# Editing a nanobody against a PemK/MazF family toxin

The target was a bacterial type II toxin-antitoxin system toxin of the PemK/MazF family.

Target sequence: MIINPGDFWVADIPFTDGSASKKRPVLVLWLDGQDVIVAAVTSAAPRTPADVSLVDWRTGGLRVPSTVRLSRLDCLEQFLLLFRLGHVSPADAQRLKDVWAAHIKPRF

Starting nanobody (both chains numbered sequentially): QVQLQESGGGLVQAGGSLRLSCAASGNVSSINPMGWYRQAPGKEREFVAGIVPGYTYLADSVKGRFTISRDNAKNTVYLQMNSLKPEDTAVYYCAAQDKGTAQQYWGQGTQVTVSS

Here is the predicted structure of the unmutated complex.
């Protein structure tokens, strides 16, 4: 499978207790060996400075106006990525990079 | 090694229906997920529908009109396409993934043409 940074995928996200999982869209940020680092995608409006409303959500393959939550990261094995939906637009990618650079850093 | 064979494409008038099938053969014991993509002339391939046990996902452009199902005994996935529109005209590709290795497989595609 070819998984690229900037892709949107439906992923199978295990609950923290391992008892079940849920399927939801994610944005692929980078690959780390057999793992993929992803950010959650939600239909909820942005609520924090690390939330980014997508302008081009439809061309990214999402079903509804969507927000990427850069504070909600997961590390998933690649087989948990189920369906490739599309790819982030250049404009949305730039907005995501700007918010990342401004807000996603250790506070120590 | 897995091989995917699509069937059921063709020419249909707008408002009509088609049912696509994709049969998986070969070493199919761990094939999951399966799904459909399409490519219209001059456009990039786009996601249409996907299925895993207990869960289906349909692209926004087709929800309410298309459904996806799978017969595990036959290792066959189906795309029921209702209320077809000219913009649904495309080559439809079946895709499958081996859960264990993440190896992806594609069919050769089947043409769907929706006339107005």
């Amino acid at each position: 499978m070819i998984i690229n940074p900037g892709d949107f995928w439906v992923a199978d996200i295990p609950f923290t207790d391992g008892s079940a999982s849920k399927k939801r869209p994610v944005l692929v940020l980078w690959l780390d060996g057999q793992d993929v680092i992803v950010a959650a995608v939600t239909s909820a409006a942005p609520r924090t400075p690390a939330d980014v409303s997508l302008v081009d959500w439809r061309t990214g393959g999402l079903r509804v106006p969507s927000t990427v939550r850069l504070s909600r990261l997961d590390c998933l094995e690649q087989f948990l990525l189920l369906f490739r939906l599309g790819h982030v637009s250049p404009a949305d990618a730039q907005r995501l990079k700007d918010v990342w650079a401004a807000h996603i850093k250790p506070r120590f | 090694q897995v091989q995917l064979q699509e069937s059921g494409g063709g020419l249909v008038q707008a408002g009509g229906s088609l049912r696509l099938s994709c049969a998986a053969s070969g070493n199919v014991s761990s094939i999951n997920p399966m799904g459909w993509y399409r490519q219209a002339p001059g456009k990039e391939r786009e996601f249409v529908a996907g299925i895993v046990p207990g869960y289906t996902y349909l692209a926004d452009s087709v929800k309410g009109r298309f459904t996806i199902s799978r017969d595990n005994a036959k290792n066959t996935v189906y795309l029921q396409m209702n209320s077809l529109k000219p913009e649904d005209t495309a080559v439809y590709y079946c895709a499958a993934q081996d859960k264990g290795t993440a190896q992806q497989y594609w069919g050769q595609g089947t043409q769907v043409t929706v006339s107005s």

All structures and binding effects here came from computation, not measurement.

## Trial 1: Y57A/Q97N/Q104E

The Y57A/Q97N/Q104E variant was predicted to be a far weaker binder than the starting design. In CDR2, Tyr57 had rested against target Val10, Arg63, Phe83 and Leu85. In CDR3, Gln97 had hydrogen-bonded to the target's Leu81 backbone, and Gln104 had touched its Met1. The variant could not be placed reliably. Losing the tyrosine ring was a plausible cause, though no edit was isolated.

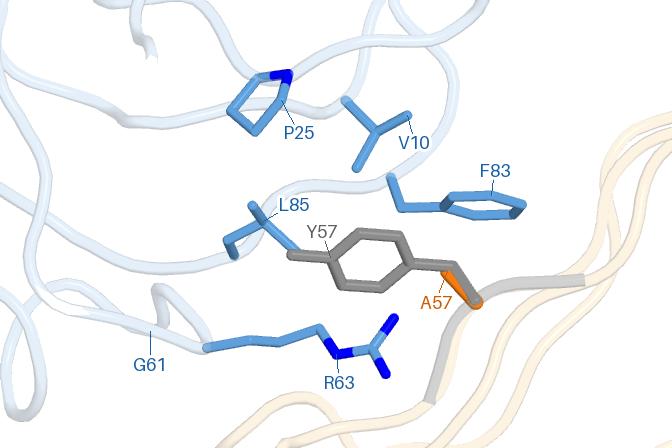
Y57A overlaid on the earlier pose near target Val10, Arg63, Phe83 and Leu85, with the old side chain gray, the new one orange and target residues blue. Here and below, any dashes link polar atoms that lie close in one sampled model; the text goes by what most predictions agree on, which may be fewer bonds.

## Trial 2: Y55D/Y57T/L58I

Introduced into the starting design, Y55D/Y57T/L58I was a large setback for predicted binding. Asp55 formed a salt bridge with target Lys23 but gave up the tyrosine's contacts with Val10 and Phe83. Thr57 only grazed target Lys23 and Phe83, and Ile58 lost the leucine's faint contact with Arg63. The new charge pair apparently could not replace aromatic coverage of a largely nonpolar patch.

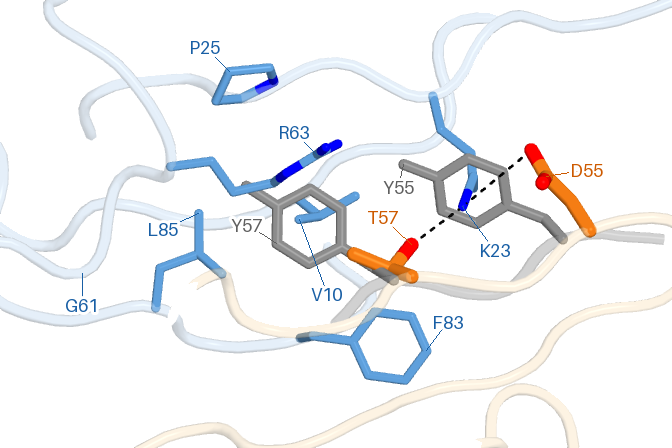
Y55D and Y57T beside target Val10, Lys23, Phe83 and Leu85.

## Trial 3: Y55F/Y57S/Q104M

Our model estimated that Y55F/Y57S/Q104M greatly diminished binding. No dependable pose emerged, so the new contacts were unknown. Phe55 preserved a ring and Met104 seemed chemically compatible with target Met1, leaving small, polar Ser57 as the likeliest suspect.

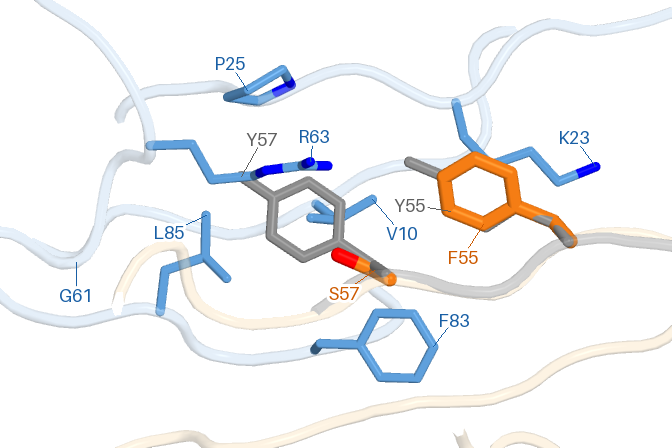
Y55F and Y57S superimposed on the earlier pose near target Val10, Lys23, Arg63 and Phe83.

## Trial 4: I51T/V52G

Once I51T/V52G was made, the binder was expected to grip more loosely than the working design, still the starting sequence. CDR2 position 51 only brushed target Phe83 either way, but Gly52 lost the valine's contact with Leu82. Binder Tyr55 picked up that leucine and Ala102 reached target Gln78, apparently without making up for the missing side chain.

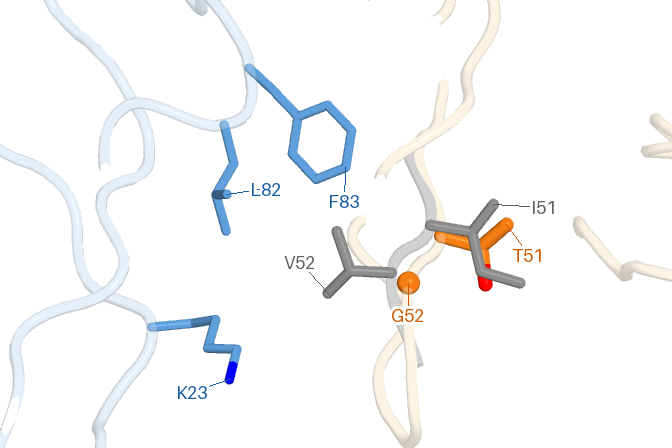
I51T and V52G near target Lys23, Leu82 and Phe83.

## Trial 5: I51W/Y57V/K99V

Carrying I51W/Y57V/K99V, the binder was predicted to bind far worse than the working design, and its placement was uncertain. Previously, Ile51 had grazed target Phe83 and CDR3 Lys99 had leaned on Phe79. Valine may have been too short to cover Tyr57's patch, but bulky Trp51 could also have disturbed CDR2.

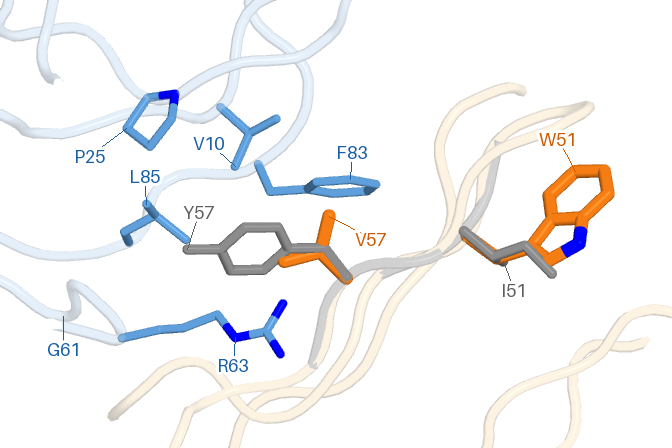
I51W and Y57V laid onto the earlier pose near target Val10, Phe83 and Leu85.

## Trial 6: Q97N/A102L

The Q97N/A102L variant was a stronger predicted binder than the working design. Shorter Asn97 hydrogen-bonded to the backbone of target Leu82 instead of Leu81, and touched Met1. Where Ala102 had scarcely reached target Met1, Leu102 formed a backbone-to-backbone hydrogen bond with it and settled against Gln78 and Phe79 in a helix. Added nonpolar contact and backbone pairing probably both helped. The two edits entered the working design.

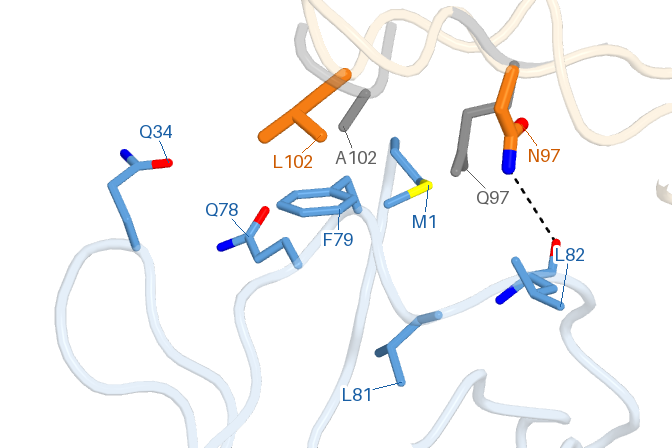
Q97N and A102L with target Met1, Gln78, Phe79, Leu81 and Leu82.

## Trial 7: Y57V/Q104L

In the updated binder, Y57V/Q104L was a major setback for computed binding. It replaced the ring over target Val10, Arg63, Phe83 and Leu85, along with the glutamine beside Met1, and yielded no trustworthy pose. Both Val57 variants had now fared badly, suggesting that hydrophobicity without reach was insufficient there.

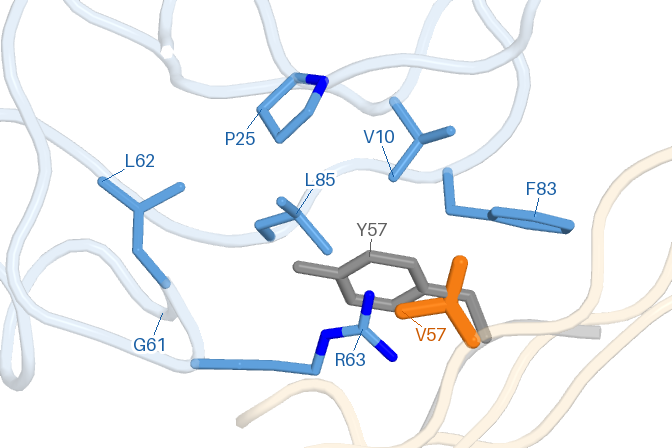
Y57V overlaid on the earlier pose near target Val10, Arg63, Phe83 and Leu85.

## Trial 8: P33A/Q103K

The model estimated that P33A/Q103K boosted binding. In CDR1, Ala33 kept the proline's contact with target Leu82 but not Phe83, while position 103 remained barely within reach of Met1. Binder Asn32 gained a hydrogen bond to the target's Phe79 backbone, and Leu102 traded target Gln78 for Gln34. Removing proline may have let CDR1 settle differently, although the edited residues' own contacts did not explain the gain. Both edits were kept.

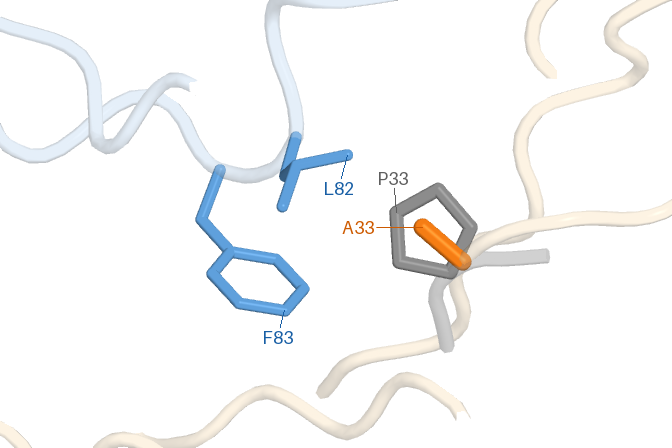
P33A beside target Leu82 and Phe83.

## Trial 9: Y57L/L102Y

With Y57L/L102Y made, the binder was expected to grip about as tightly as the working design, which stayed unchanged. Leu57 retained only target Val10 from the tyrosine's patch. Tyr102 preserved the backbone bond to target Met1 and the contacts with Gln34 and Phe79, and binder Ala33 reached Phe83. Tyr57 was therefore replaceable in this setting. Leucine's extra reach over valine may have sufficed, or Tyr102 may have offset a loss.

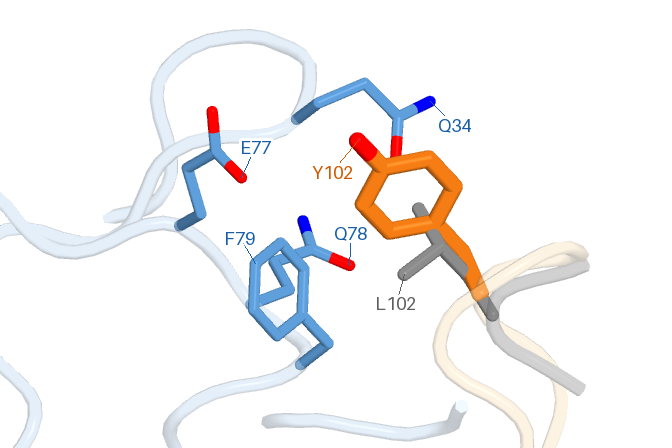
L102Y near target Gln34, Glu77, Gln78 and Phe79.

## Trial 10: N97D/L102I

Carrying N97D/L102I, the binder bound far worse than the working design in the prediction. Asp97 still touched target Met1 but lost the bond to the Leu82 backbone, plausibly because a carboxylate cannot donate a hydrogen bond as an amide can. Ile102, branched closer to its backbone, stayed bonded to target Met1 and lay against it, but left Gln34 and Phe79. Binder Asn32 also lost its bond to Phe79.

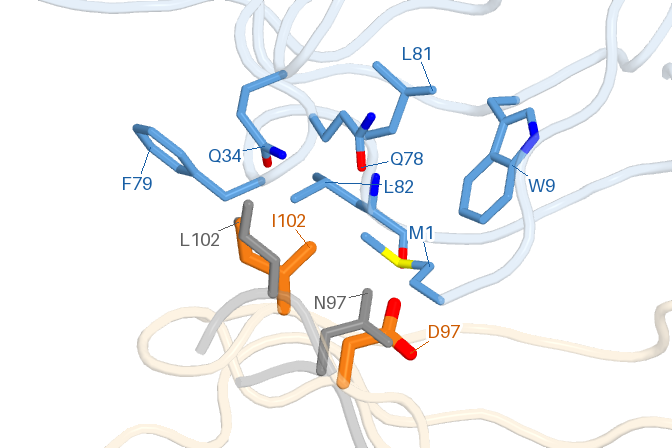
N97D and L102I with target Met1, Gln34, Phe79 and Leu82.

## Trial 11: I51V/L102R

Set against the working design, the I51V/L102R variant was a much weaker binder in the model. Val51 skimmed target Phe83 as before. Arg102 formed a salt bridge with target Glu77 and still touched Phe79, but lost the Met1 backbone bond.

The pose shifted, bringing binder Asn32, Tyr37 and Phe47 to target Asp12, Met1 and Arg84, respectively. Asn32 and Tyr37 lost their bonds to the target's Phe79 and Arg84 backbones, and binder Val52 left Leu82. The new pairings apparently did not repay those losses.

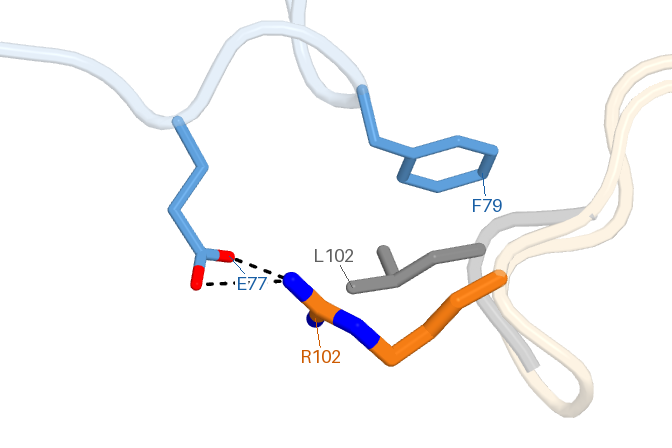
L102R near target Glu77 and Phe79, with the old binder laid onto the new pose.

## Trial 12: N32G/G50S

Introducing N32G/G50S was a severe setback for predicted binding, leaving no credible pose. Glycine removed the Asn32 side chain that had bonded to the target's Phe79 backbone, while serine added a hydroxyl at CDR2 position 50, near target Phe83. Either a looser CDR1 or a polar group beside that ring could have been responsible.

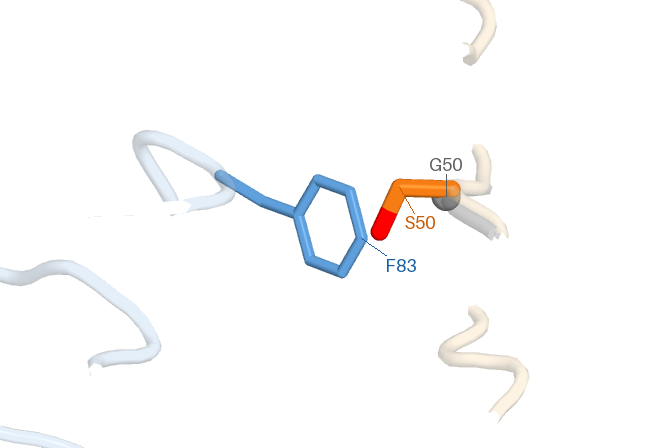
G50S superimposed on the earlier pose beside target Phe83.

## Trial 13: G50M/Y55F/G100S

By the model's estimate, G50M/Y55F/G100S improved binding. Gly50 had hardly touched target Phe83, whereas Met50 lay against both it and Val10. Tyr55 had by then been contacting only target Lys23, and Phe55 added Val10. Position 100 in CDR3 made no lasting contact either way.

Binder Ala33 and Tyr37 gained contact with target Phe83 as Val52 and Tyr57 lost it. Val52 reached target Lys23, and Asn32 gave up its Phe79 bond. Fuller coverage of the nonpolar strand surface was the likely benefit. All three edits were carried forward.

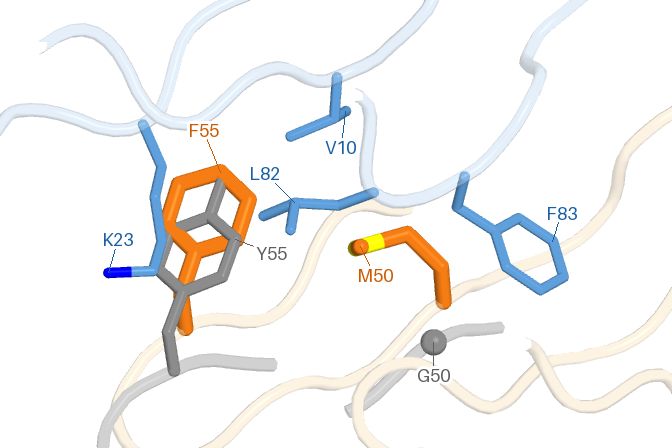
G50M and Y55F with target Val10, Lys23, Leu82 and Phe83.

## Trial 14: P53G/L102A

Once P53G/L102A was made, the binder was predicted to hold the target more loosely than the working design. Gly53 lost the proline's slight contact with target Lys23. Leu102 had been resting on target Gln78 and Phe79 and bonding to Met1, but alanine merely grazed Phe79. Smaller rearrangements, including a bond from binder Gln104 to the target's Leu82 backbone, did not compensate. The result fitted a need for bulk at 102, though a more flexible CDR2 may have contributed.

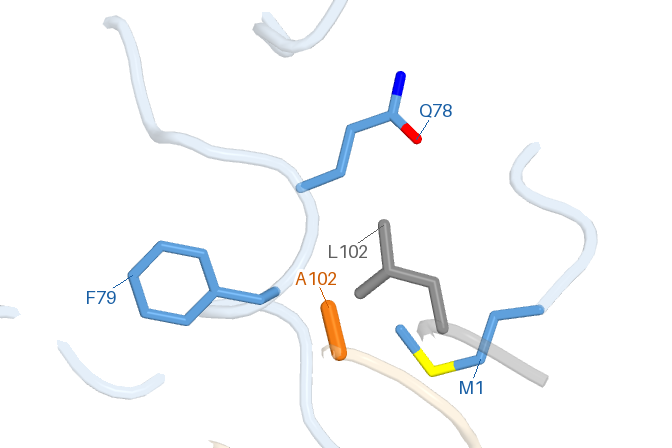
L102A near target Met1, Gln78 and Phe79.

## Trial 15: Y57H/A95G

Carrying Y57H/A95G, the binder was computed to bind worse than the working design. Tyr57 had come to span target Val10, Pro25, Leu62, Arg63 and Leu85, with a hydrogen bond to the Arg63 backbone. Smaller His57 lost Pro25 and Leu62 and bonded to the Gly61 backbone instead. At the base of CDR3, Gly95 kept little of the alanine's contact with target Phe83. Both edits thinned nonpolar contact, which probably explained the decline.

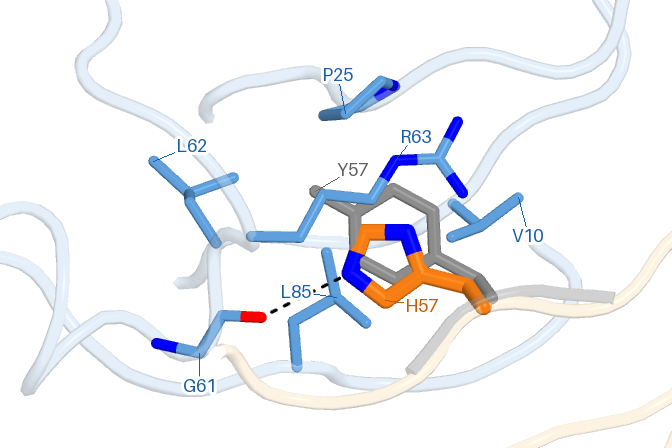
Y57H among target Val10, Pro25, Gly61, Leu62, Arg63 and Leu85.

## Trial 16: Y57E/N97F

The Y57E/N97F variant was a far weaker predicted binder than the working design and could not be positioned with confidence. Glutamate put a charge where tyrosine had covered mostly nonpolar residues, despite target Arg63 nearby. Phe97 lacked the amide that had bonded to the target's Leu82 backbone. Either change could have undermined the interface.

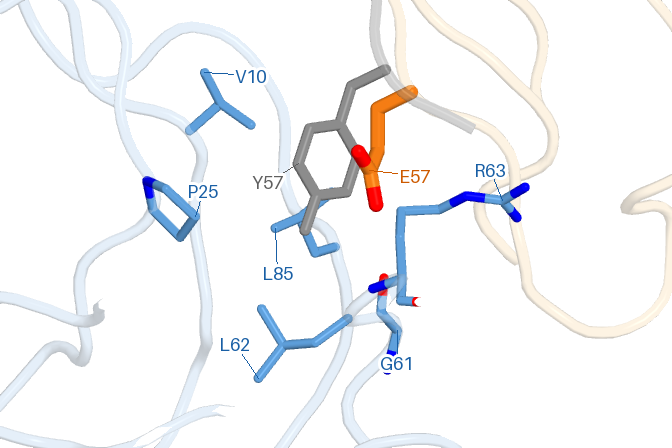
Y57E overlaid on the earlier pose near target Val10, Pro25, Leu62, Arg63 and Leu85.

## The final design

The best design came from trial 13 and combined P33A/G50M/Y55F/Q97N/G100S/A102L/Q103K. It was predicted to bind far better than the start, with a confidently modelled interface.

Final sequence: QVQLQESGGGLVQAGGSLRLSCAASGNVSSINAMGWYRQAPGKEREFVAMIVPGFTYLADSVKGRFTISRDNAKNTVYLQMNSLKPEDTAVYYCAANDKSTLKQYWGQGTQVTVSS

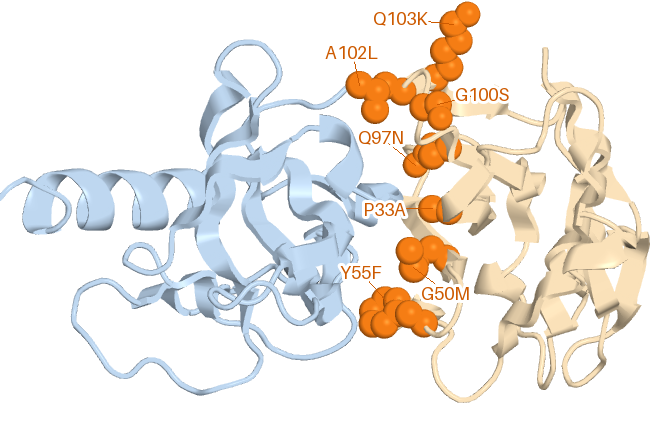
The whole final complex, with the target pale blue, the binder pale orange and side chains that differ from the start as orange spheres.

## What this target wants from a binder

The predictions favored nonpolar coverage of the target's strand residues Val10, Leu82, Phe83 and Leu85. Binder Ala33, Tyr37, Phe47, Met50 and Ala95 surrounded Phe83, while Val52 covered Leu82 and Phe55 lay against Val10 and Lys23. Position 57 favored a large side chain, with tyrosine giving the broadest contact and leucine tolerated alongside Tyr102.

In CDR3, they favored a neutral amide at 97 and leucine or tyrosine at 102, reaching target Phe79. Hydrogen bonds from binder Tyr37, Tyr57, Asn97 and Leu102 engaged the target backbone at Arg84, Arg63, Leu82 and Met1, respectively. In the framework, binder Asp60 formed a salt bridge with target Arg58 and Lys63 bonded to the target's Arg63 backbone, though neither was edited.

The predictions disfavored small or acidic residues at binder position 57, glycine at 52 or 95, aspartate or phenylalanine at 97, and alanine, isoleucine or arginine at 102. They also disfavored trading established contacts for salt bridges to target Lys23 or Glu77. Because every trial combined edits, these preferences remained inferences from the combinations.